# Interface mutations in a nanobody directed against a bacterial hydrolase

The target was a hydrolase from Pseudomonadota, and the sequence used may represent a single domain of the protein. The site addressed by the nanobody (VHH) combined helices, strands and loops, and presented both charged and hydrophobic side chains. All structures and outcomes were computational predictions, with nothing measured experimentally.

Target sequence: MIIFLDYDGVLHPDAVYLEKGRPVLRAEGELFMWAPVLVDLLVDYPNVQIVLSTSWARVLRFSRAKAWLPDQLAAKVIGSTWHSRMSLPTEMNPGGRVTWWDDATRYQQIRRYVVRAGLQNWLALDDQPTGWEDSDRPNLIQTDSRTGLSDLKVQTLLARELARRSG

Starting nanobody sequence: ELQLVESGGGLVQAGGSLTVSCAASGRSISDYKLGWSRQAPGKERELVAVIGRAIYRTYADTVKGRFTISRDNAKNTLYLQMNSLKPEDTAMYYCAATRYALGPYAYWGQGTQVTVSG

Computed backbone of the complex, before any changes:
Amino acid sequence: MIIFLDYDGVLHPDAVYLEKGRPVLRAEGELFMWAPVLVDLLVDYPNVQIVLSTSWARVLRFSRAKAWLPDQLAAKVIGSTWHSRMSLPTEMNPGGRVTWWDDATRYQQIRRYVVRAGLQNWLALDDQPTGWEDSDRPNLIQTDSRTGLSDLKVQTLLARELARRSG
Amino acid sequence: ELQLVESGGGLVQAGGSLTVSCAASGRSISDYKLGWSRQAPGKERELVAVIGRAIYRTYADTVKGRFTISRDNAKNTLYLQMNSLKPEDTAMYYCAATRYALGPYAYWGQGTQVTVSG
């Protein structure tokens, strides 16, 4: 089973900015403060694999984005919806070219991976519901961008879906 | 196809105030983080203000306390209020948008010139 993992609005509040090339959280708490919640929920599911569905992979590249995760989660990461052949981030300047990945919704990025990899059993942890088709909506574990995985209703839903899809 | 068009630039005396606007079309800005960047001749581009989809705002140290970013999702418009303007604020000002926390900023306007004399 594959989990598509977003960072912002999932593992910490969606209030992260680049400052001098470094991600900085502009809310109370720390970057990845809710990552231990996901570690705990996956303890009984050692065969779950993670695909990164986060702009961190686009901006910092795959290896650096993966390295921000706790080791227990990083060990489960097998790829991302972005890869280097899609193009490097353009520095902020007028008239920069928009790539497909940059223009796509999060759902379109995830759906492309699902189709190309032939995935039958997957979930997405994400705070962006824009454009999700009804047929795939049951695969979305939607968070609130301010509370992410700290929300007990989200934790309960994820735990239920992990059990149902593993069985 | 989000399109962004800046307006409101002009000539202003040091110590004065100016508001620049960024009108969006093709899509609603409600799904986007928005920012203002500037570039002066001979200088590197500088992201001066960012506003998230929610309440969070961030400013460069060079403009804190003087500039205010705001958004009106109903009018599909981003604003930058600039107060206590200095000659070093002279630059081409660009609005930008991204769906994602770290960017990249995928959509850009053509810019509006702000010139501060004195």
């Amino acid at each position: 089973m594959i989990i598509f993992l977003d960072y912002d609005g999932v593992l910490h509040p969606d209030a992260v900015y680049l400052e001098k090339g470094r991600p900085v959280l502009r809310a109370e708490g720390e970057l990845f403060m809710w990552a231990p919640v996901l570690v705990d929920l996956l303890v009984d599911y050692p065969n779950v694999q993670i695909v990164l569905s986060t702009s961190w992979a686009r901006v910092l590249r795959f290896s650096r984005a993966k390295a921000w995760l706790p080791d227990q989660l990083a060990a489960k990461v097998i790829g991302s919806t972005w890869h280097s052949r899609m193009s490097l981030p353009t520095e902020m300047n007028p008239g920069g070219r928009v790539t497909w990945w940059d223009d796509a919704t999060r759902y379109q990025q995830i759906r492309r991976y699902v189709v190309r990899a032939g995935l039958q059993n997957w979930l997405a942890l994400d705070d962006q519901p824009t454009g999700w088709e009804d047929s795939d909506r049951p695969n979305l574990i939607q968070t609130d961008s301010r509370t992410g995985l700290s929300d007990l209703k989200v934790q309960t839903l994820l735990a239920r879906e992990l059990a149902r899809r593993s069985g | 196809e989000l399109q962004l068009v800046e307006s409101g630039g002009g000539l202003v005396q040091a110590g004065g105030s100016l508001t620049v606007s960024c009108a969006a079309s093709g899509r609603s800005i409600s799904d986007y983080k928005l920012g203002w960047s500037r570039q002066a001749p001979g200088k590197e581009r500088e992201l001066v203000a960012v506003i998230g989809r929610a309440i969070y705002r961030t400013y460069a140290d060079t403009v804190k306390g003087r500039f205010t970013i705001s958004r009106d999702n109903a009018k599909n418009t981003l604003y930058l209020q600039m107060n206590s303007l200095k000659p070093e604020d002279t630059a081409m000002y660009y609005c930008a948008a991204t769906r994602y926390a770290l960017g990249p900023y995928a959509y850009w306007g053509q810019g509006t010139q702000v010139t501060v004399s004195g």

Residues were numbered sequentially along each chain, without an antibody numbering scheme. Each step mutated the binder, beginning from the best design so far, and was judged against that design.

## 1. Tyr100Lys

The first mutation placed lysine at Tyr100 in CDR3. The tyrosine had rested against target Ser55 and Arg106, hydrogen bonding to Gln109 and to the backbone of Ala104 and Arg106. The variant ranked worse and was set aside. It had no reliable binding pose, perhaps because a flexible cation replaced the ring poorly and sat unfavorably beside target Arg106.

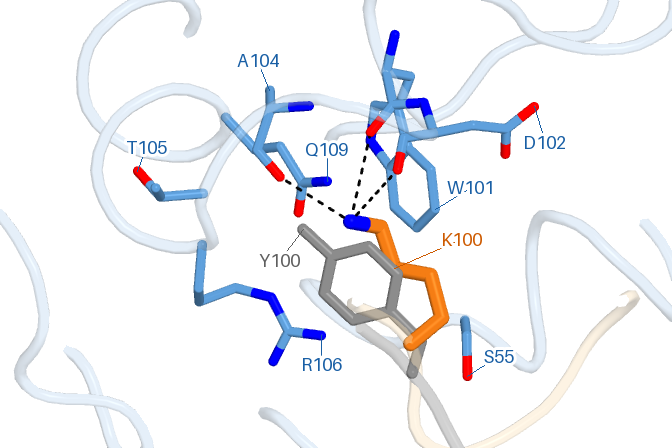
Tyr100Lys, with the old side chain in gray, the new one in orange and target residues, including Ser55, Arg106 and Gln109, in blue. Dashes in these pictures mark polar contacts in a single prediction; some don't hold up in repeat predictions, and the text doesn't count them.

## 2. Gly103Ile

Gly103 in CDR3, which only grazed target Ser55 and Val59, became isoleucine. This design scored above the start and was carried forward. Ile103 packed against target Ser55, Arg58, Trp101 and Asp102, suggesting that its branched hydrocarbon filled space that glycine had left empty.

Elsewhere, binder Asp31 gained packing and a hydrogen bond with target Thr130, and binder Tyr56 reached target Pro13. In exchange, the binder lost hydrogen bonds from Tyr100 to target Gln109 and from the Leu102 backbone to target Ser55, along with the contact of Ala101 with target Asp8.

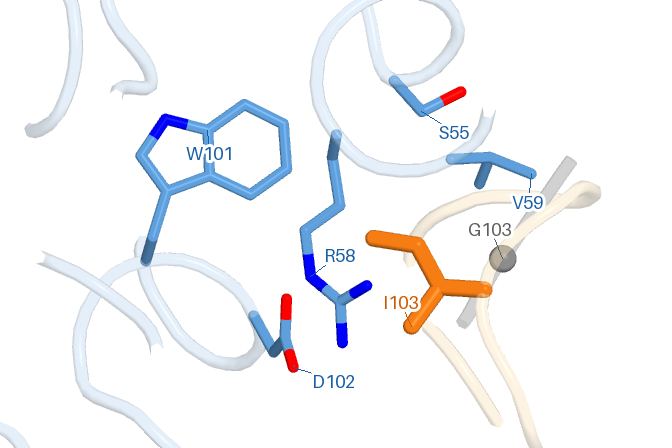
Gly103Ile among target Ser55, Arg58, Val59, Trp101 and Asp102.

## 3. Val50Met and Leu102Glu

Methionine replaced Val50 in CDR2, which touched target Tyr17, and glutamate replaced Leu102 in CDR3, which lay on a hydrophobic patch of target Val16, Tyr17, Leu18, Trp56 and Val59. The ranking was essentially unchanged, and neither mutation was kept. The binder adopted a different pose in which neither new residue held a steady contact. The tie therefore gave no evidence that the patch could accommodate a charge.

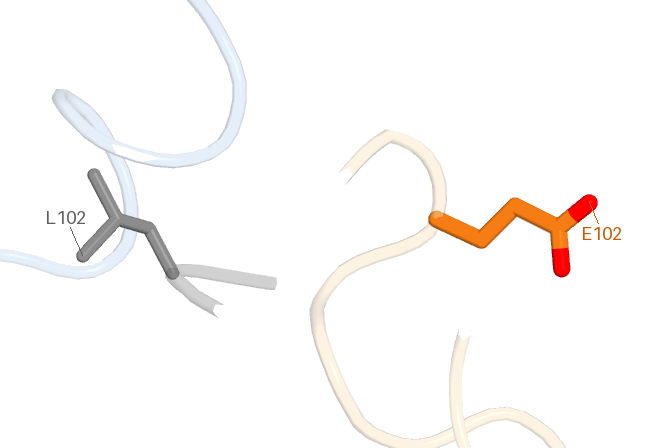
Leu102Glu, with the old binder laid onto the new pose and no target residue near enough to draw.

## 4. Arg53Asn, Ala54Ser and Thr58Asp

These mutations all fell in CDR2. Arg53 had formed salt bridges with target Asp14 and Asp127 and touched Gln128, Ala54 had skimmed target Ser145 and Arg146, and Thr58 had leaned on target Tyr17. Together they ranked higher, giving a new best design so far.

Asp58 formed a salt bridge with target Arg26, and binder Ile55 came against target Arg146, while Asn53 and Ser54 made only marginal contact. The new charge pair may have helped offset the lost ones, but no mutation could be credited individually.

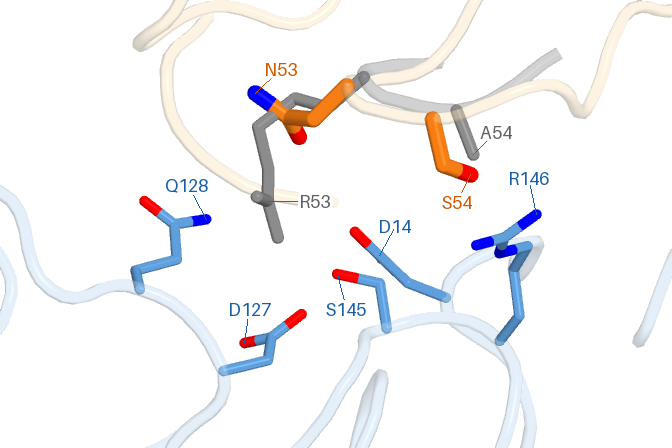
Arg53Asn and Ala54Ser near target Asp14, Asp127, Gln128, Ser145 and Arg146.

## 5. Leu102Val and Ile103Thr

In CDR3, Leu102 on the hydrophobic patch was shortened to valine, and Ile103, beside target Arg58 and Trp101, became threonine. The pair scored far below the best design so far and was discarded. No dependable pose emerged. Both side chains were smaller and threonine was more polar, so poorer nonpolar packing was a plausible cause.

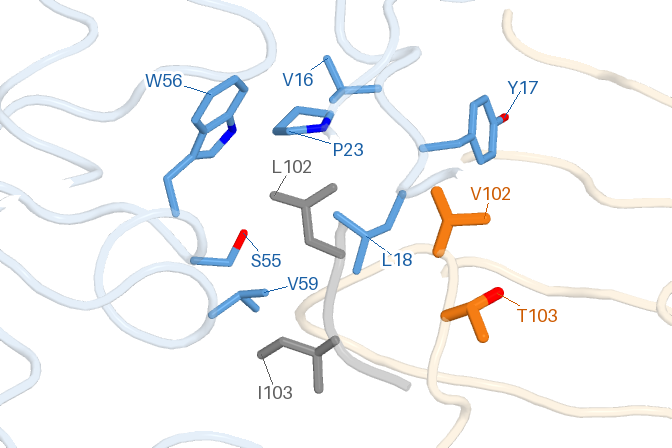
Leu102Val and Ile103Thr laid onto the earlier design's pose, near target Tyr17, Leu18, Trp56 and Val59.

## 6. Asn53Arg, Ile103Gly and Ala106Gly

Two binder residues reverted to their starting identities: Asn53, in faint contact with target Asp14 and Gln128, and the well-packed Ile103. Ala106 in CDR3, which brushed target Val98, also became glycine. The result ranked far worse and was not retained. The binder could not be placed with confidence, possibly because the glycines removed packing and loosened CDR3. Since the start had held a pose with Arg53 and Gly103, the combination or its context probably mattered.

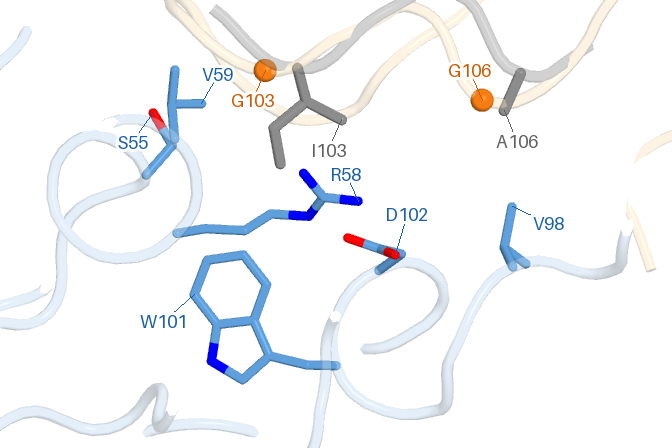
Ile103Gly and Ala106Gly with target Ser55, Arg58, Val98, Trp101 and Asp102.

## 7. Tyr107Arg

Arginine was introduced at Tyr107 in CDR3, which hydrogen bonded to target Asp103. This single mutation ranked far lower and was dropped. Although arginine can pair with aspartate, the variant had no convincing pose. The shape of the ring and the placement of its hydroxyl apparently mattered more than a complementary charge.

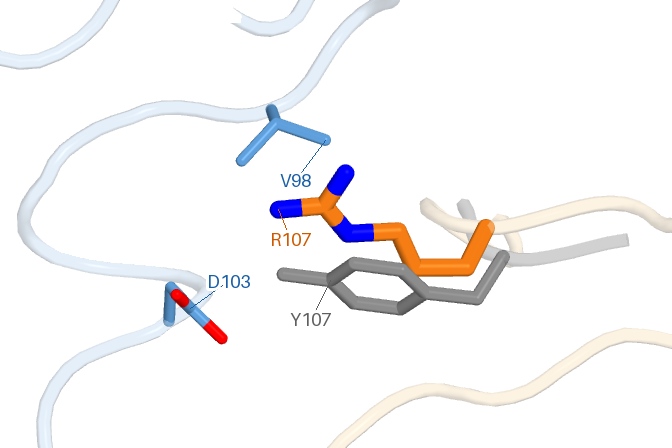
Tyr107Arg beside target Val98 and Asp103.

## 8. Arg27Lys

Arg27 in CDR1, salt-bridged to target Asp103, was exchanged for lysine. The variant scored far below the best design so far, so arginine stayed.

Lys27 preserved the salt bridge, binder Tyr32 gained a hydrogen bond to the same aspartate, and binder Tyr56 and Tyr107 gained packing on target Tyr17 and Asp103, respectively. However, binder Ile55 left target Arg146, and binder Ala101 lost a backbone hydrogen bond to target Ser55. These mixed changes did not explain so large a fall.

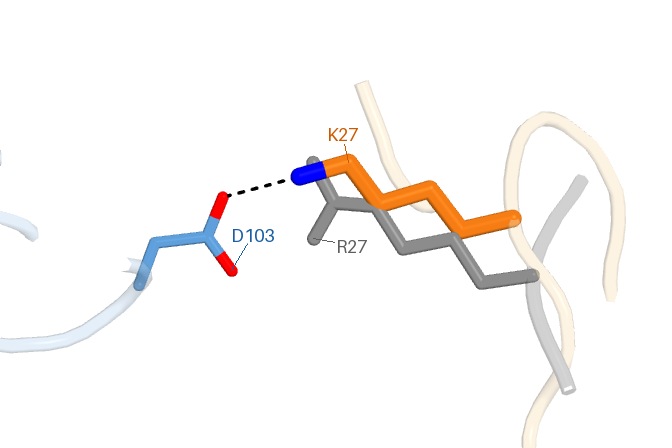
Arg27Lys opposite target Asp103.

## 9. Arg27Lys and Arg99Lys

Arg27Lys was next paired with lysine at Arg99 in CDR3. Both arginines had engaged target Asp103, Arg99 by packing against it and hydrogen bonding to its backbone. The double mutant ranked far worse and was rejected. Its pose was uncertain, and because Arg27Lys alone had been so costly, the effect of Arg99Lys could not be judged.

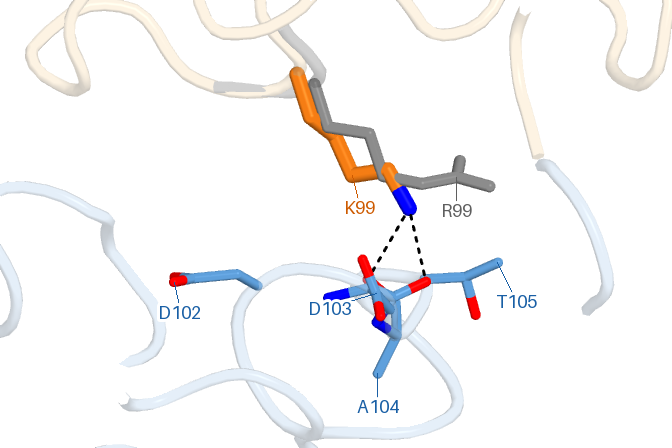
Arg99Lys alongside target Asp102, Asp103, Ala104 and Thr105.

## 10. Asp31Ile, Tyr32His and Arg99Lys

Here Arg99Lys, at the contact with target Asp103, accompanied two CDR1 mutations. Asp31 had hydrogen bonded to target Thr130, whereas Tyr32 had scarcely reached target Asp103. This combination ranked far lower and went no further. No trustworthy pose was found. Isoleucine could not supply a side-chain hydrogen bond, and lysine lacked arginine's flat guanidinium group, but each mutation's share remained unresolved.

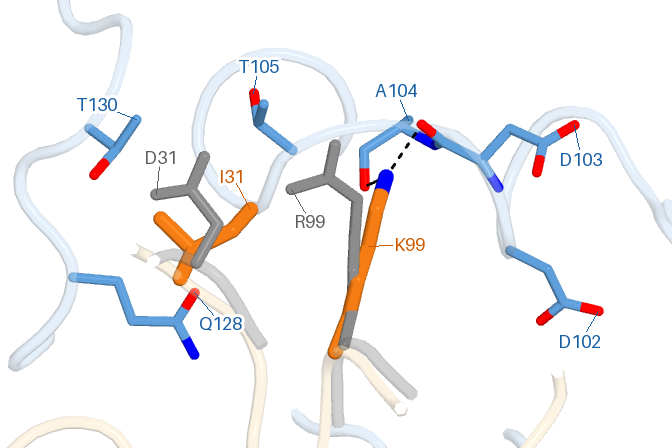
Arg99Lys and Asp31Ile with target Asp103, Thr105, Gln128 and Thr130.

## 11. Tyr32Lys and Tyr56Val

Lysine replaced Tyr32, on the fringe of target Asp103, and valine replaced Tyr56 in CDR2, which covered target Pro13, Ala15 and Ala27. Scoring far below the best design so far, the variant was abandoned. It lacked a well-defined pose, which could have reflected lost aromatic packing, the added charge in CDR1, or both.

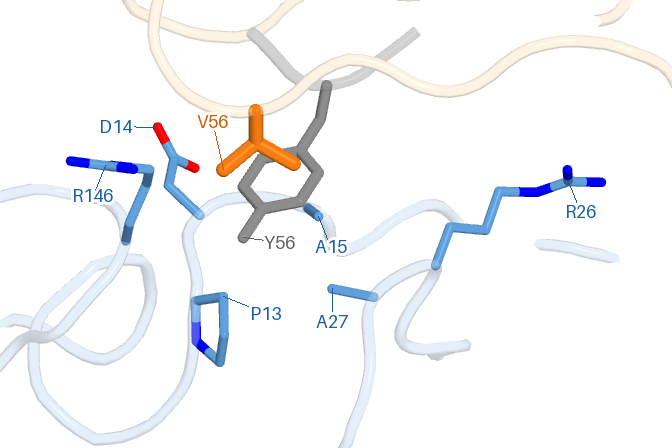
Tyr56Val near target Pro13, Ala15, Ala27 and Arg146.

## 12. Lys33Ile

Lys33 in CDR1, which formed a salt bridge with target Asp14, was mutated to isoleucine. The design ranked far worse, and lysine was retained. No reliable complex was predicted. A hydrocarbon side chain probably left the target's carboxylate without a charge partner, particularly as binder Arg53 had already been replaced.

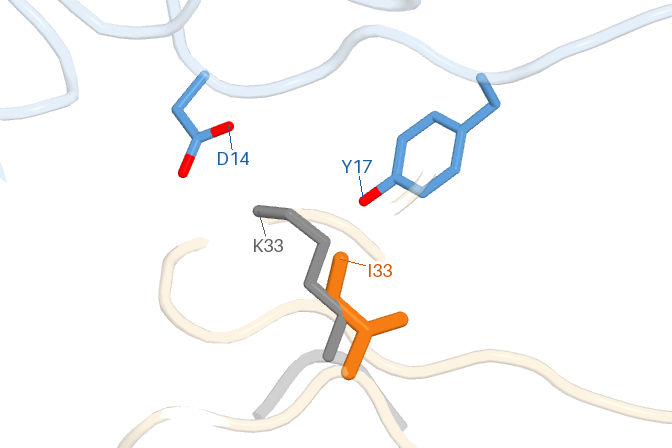
Lys33Ile beside target Asp14 and Tyr17.

## 13. Ile55Gly and Arg57Thr

In CDR2, Ile55, which lay against target Arg146, became glycine, and Arg57, which had no lasting target contact, became threonine. The variant ranked better, and both mutations were carried forward.

The new residues made only glancing contact, but binder Tyr56, between them, gained a backbone hydrogen bond to target Tyr17 and packing against target Arg146. Smaller neighbors may have let the tyrosine settle closer to the surface, although neither mutation was tested alone.

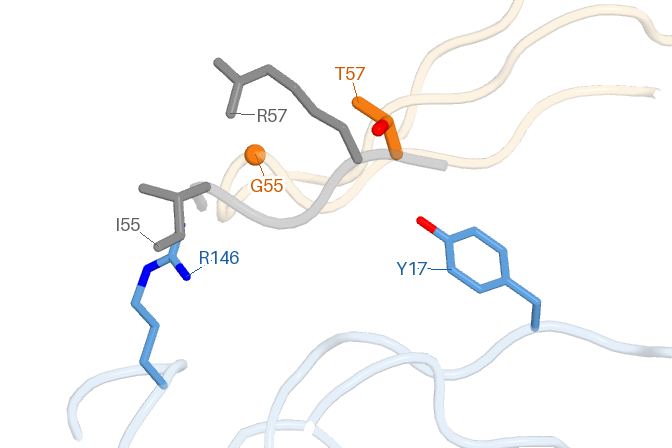
Ile55Gly and Arg57Thr with target Tyr17 and Arg146.

## 14. Ile103Trp and Tyr107His

Tryptophan replaced binder Ile103, which sat among target Ser55, Arg58, Trp101 and Asp102. Histidine replaced binder Tyr107, which by now rested on target Arg97 and Val98 while hydrogen bonding to Asp103. The pair ranked far lower and was not adopted. The pose could not be established. Tryptophan may have been too bulky for its space, or histidine too short to reproduce the tyrosine's contacts.

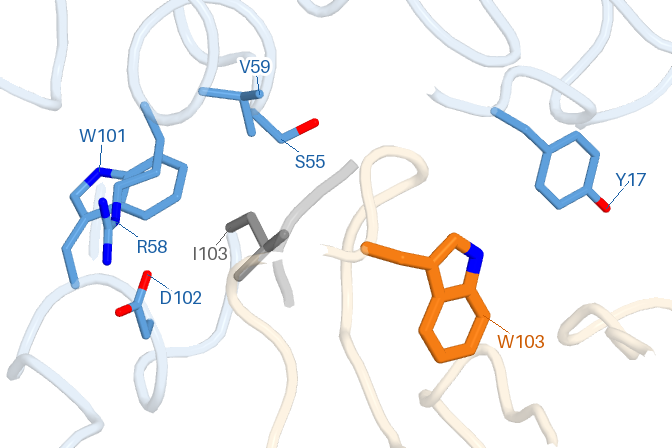
Ile103Trp among target Ser55, Arg58, Trp101 and Asp102.

## 15. Asn53Asp and Tyr56Val

In CDR2, Asn53, just within reach of target Asp14, became aspartate, and Tyr56 became valine. The tyrosine had spanned target Pro13, Asp14, Ala15, Ala27 and Arg146, hydrogen bonding to the last. This design scored below the best design so far and was set aside.

Val56 kept only the contact with target Ala15 and the backbone hydrogen bond to target Tyr17. Asp53 brought a like charge close to target Asp14. Lost packing and repulsion probably outweighed a new hydrogen bond from binder Ser54 to that target residue's backbone.

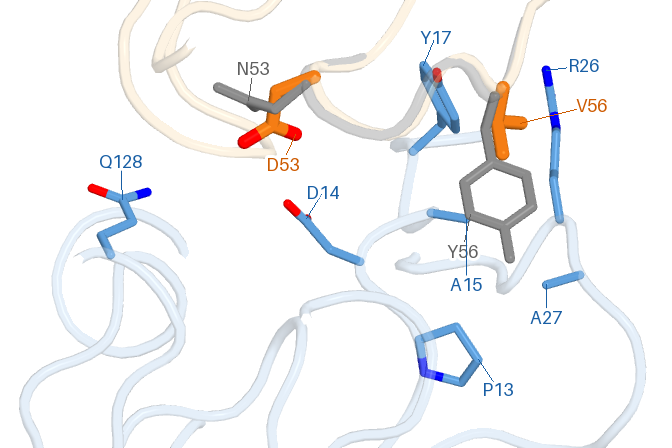
Tyr56Val and Asn53Asp near target Pro13, Asp14, Ala15, Tyr17 and Ala27.

## 16. Asn53Tyr and Tyr56Val

The broadly packed Tyr56 was again changed to valine, now with tyrosine replacing Asn53 near target Asp14. The variant ranked lower and was not kept. Tyr53 met target Gln128 and binder Asp58 added packing on target Arg26, but Val56 touched only target Ala15.

Every variant containing Val56 had ranked worse, which implicated the missing ring without isolating it. The larger fall in step 11 may have involved Tyr32Lys or the earlier CDR2 sequence.

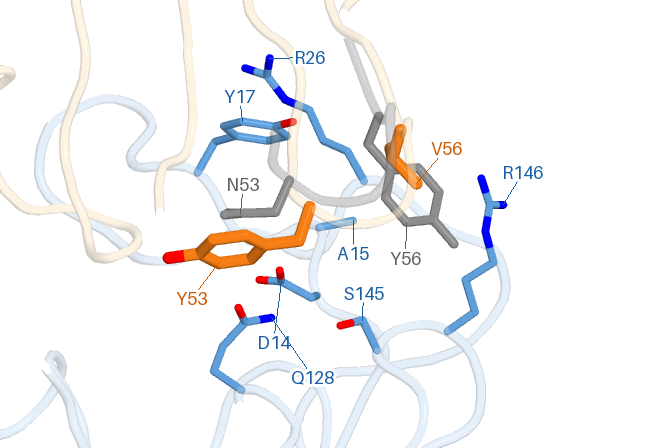
Tyr56Val and Asn53Tyr with target Asp14, Ala15, Arg26, Gln128 and Arg146.

## The resulting design and the preferences of the site

The best design overall came from step 13 and ranked far better than the start. It carried Arg53Asn, Ala54Ser, Ile55Gly, Arg57Thr, Thr58Asp and Gly103Ile, and its interface was predicted with confidence.

Final nanobody sequence: ELQLVESGGGLVQAGGSLTVSCAASGRSISDYKLGWSRQAPGKERELVAVIGNSGYTDYADTVKGRFTISRDNAKNTLYLQMNSLKPEDTAMYYCAATRYALIPYAYWGQGTQVTVSG

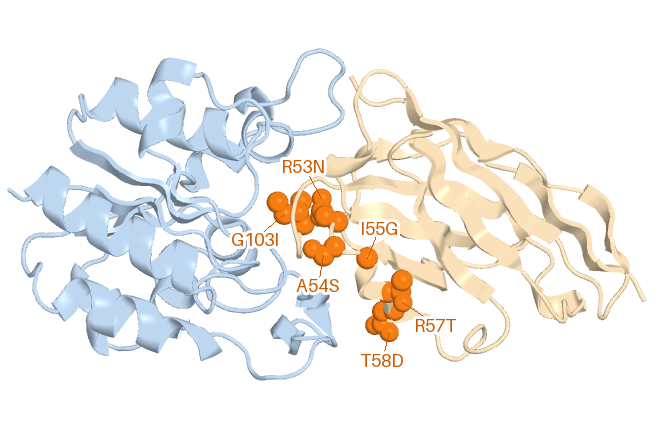
The final complex, with the target in pale blue, the binder in pale orange and side chains that differ from the start as orange spheres.

In CDR3, the predictions favored medium-sized aliphatic residues flanked by aromatics. Binder Leu102 covered the patch around target Tyr17 and Trp56, while Ile103, the only improvement isolated to one mutation, filled the space beside target Trp101. Binder Tyr100 and Tyr107 combined ring packing with hydrogen bonds, and a basic replacement was disfavored at each.

Around this core, the predictions favored specific charge pairs: binder Arg27 with target Asp103, binder Lys33 with target Asp14 and, less certainly, binder Asp58 with target Arg26. Charge alone was insufficient at position 27, where lysine did not stand in for arginine. In CDR2, the preferred arrangement was a broad aromatic residue at position 56 between small neighbors.

Evidence from combined mutations also argued for keeping binder Asp31 and Arg99, and against shrinking the aliphatic pair, crowding position 103, adding glycines to CDR3 or placing an acidic side chain beside target Asp14.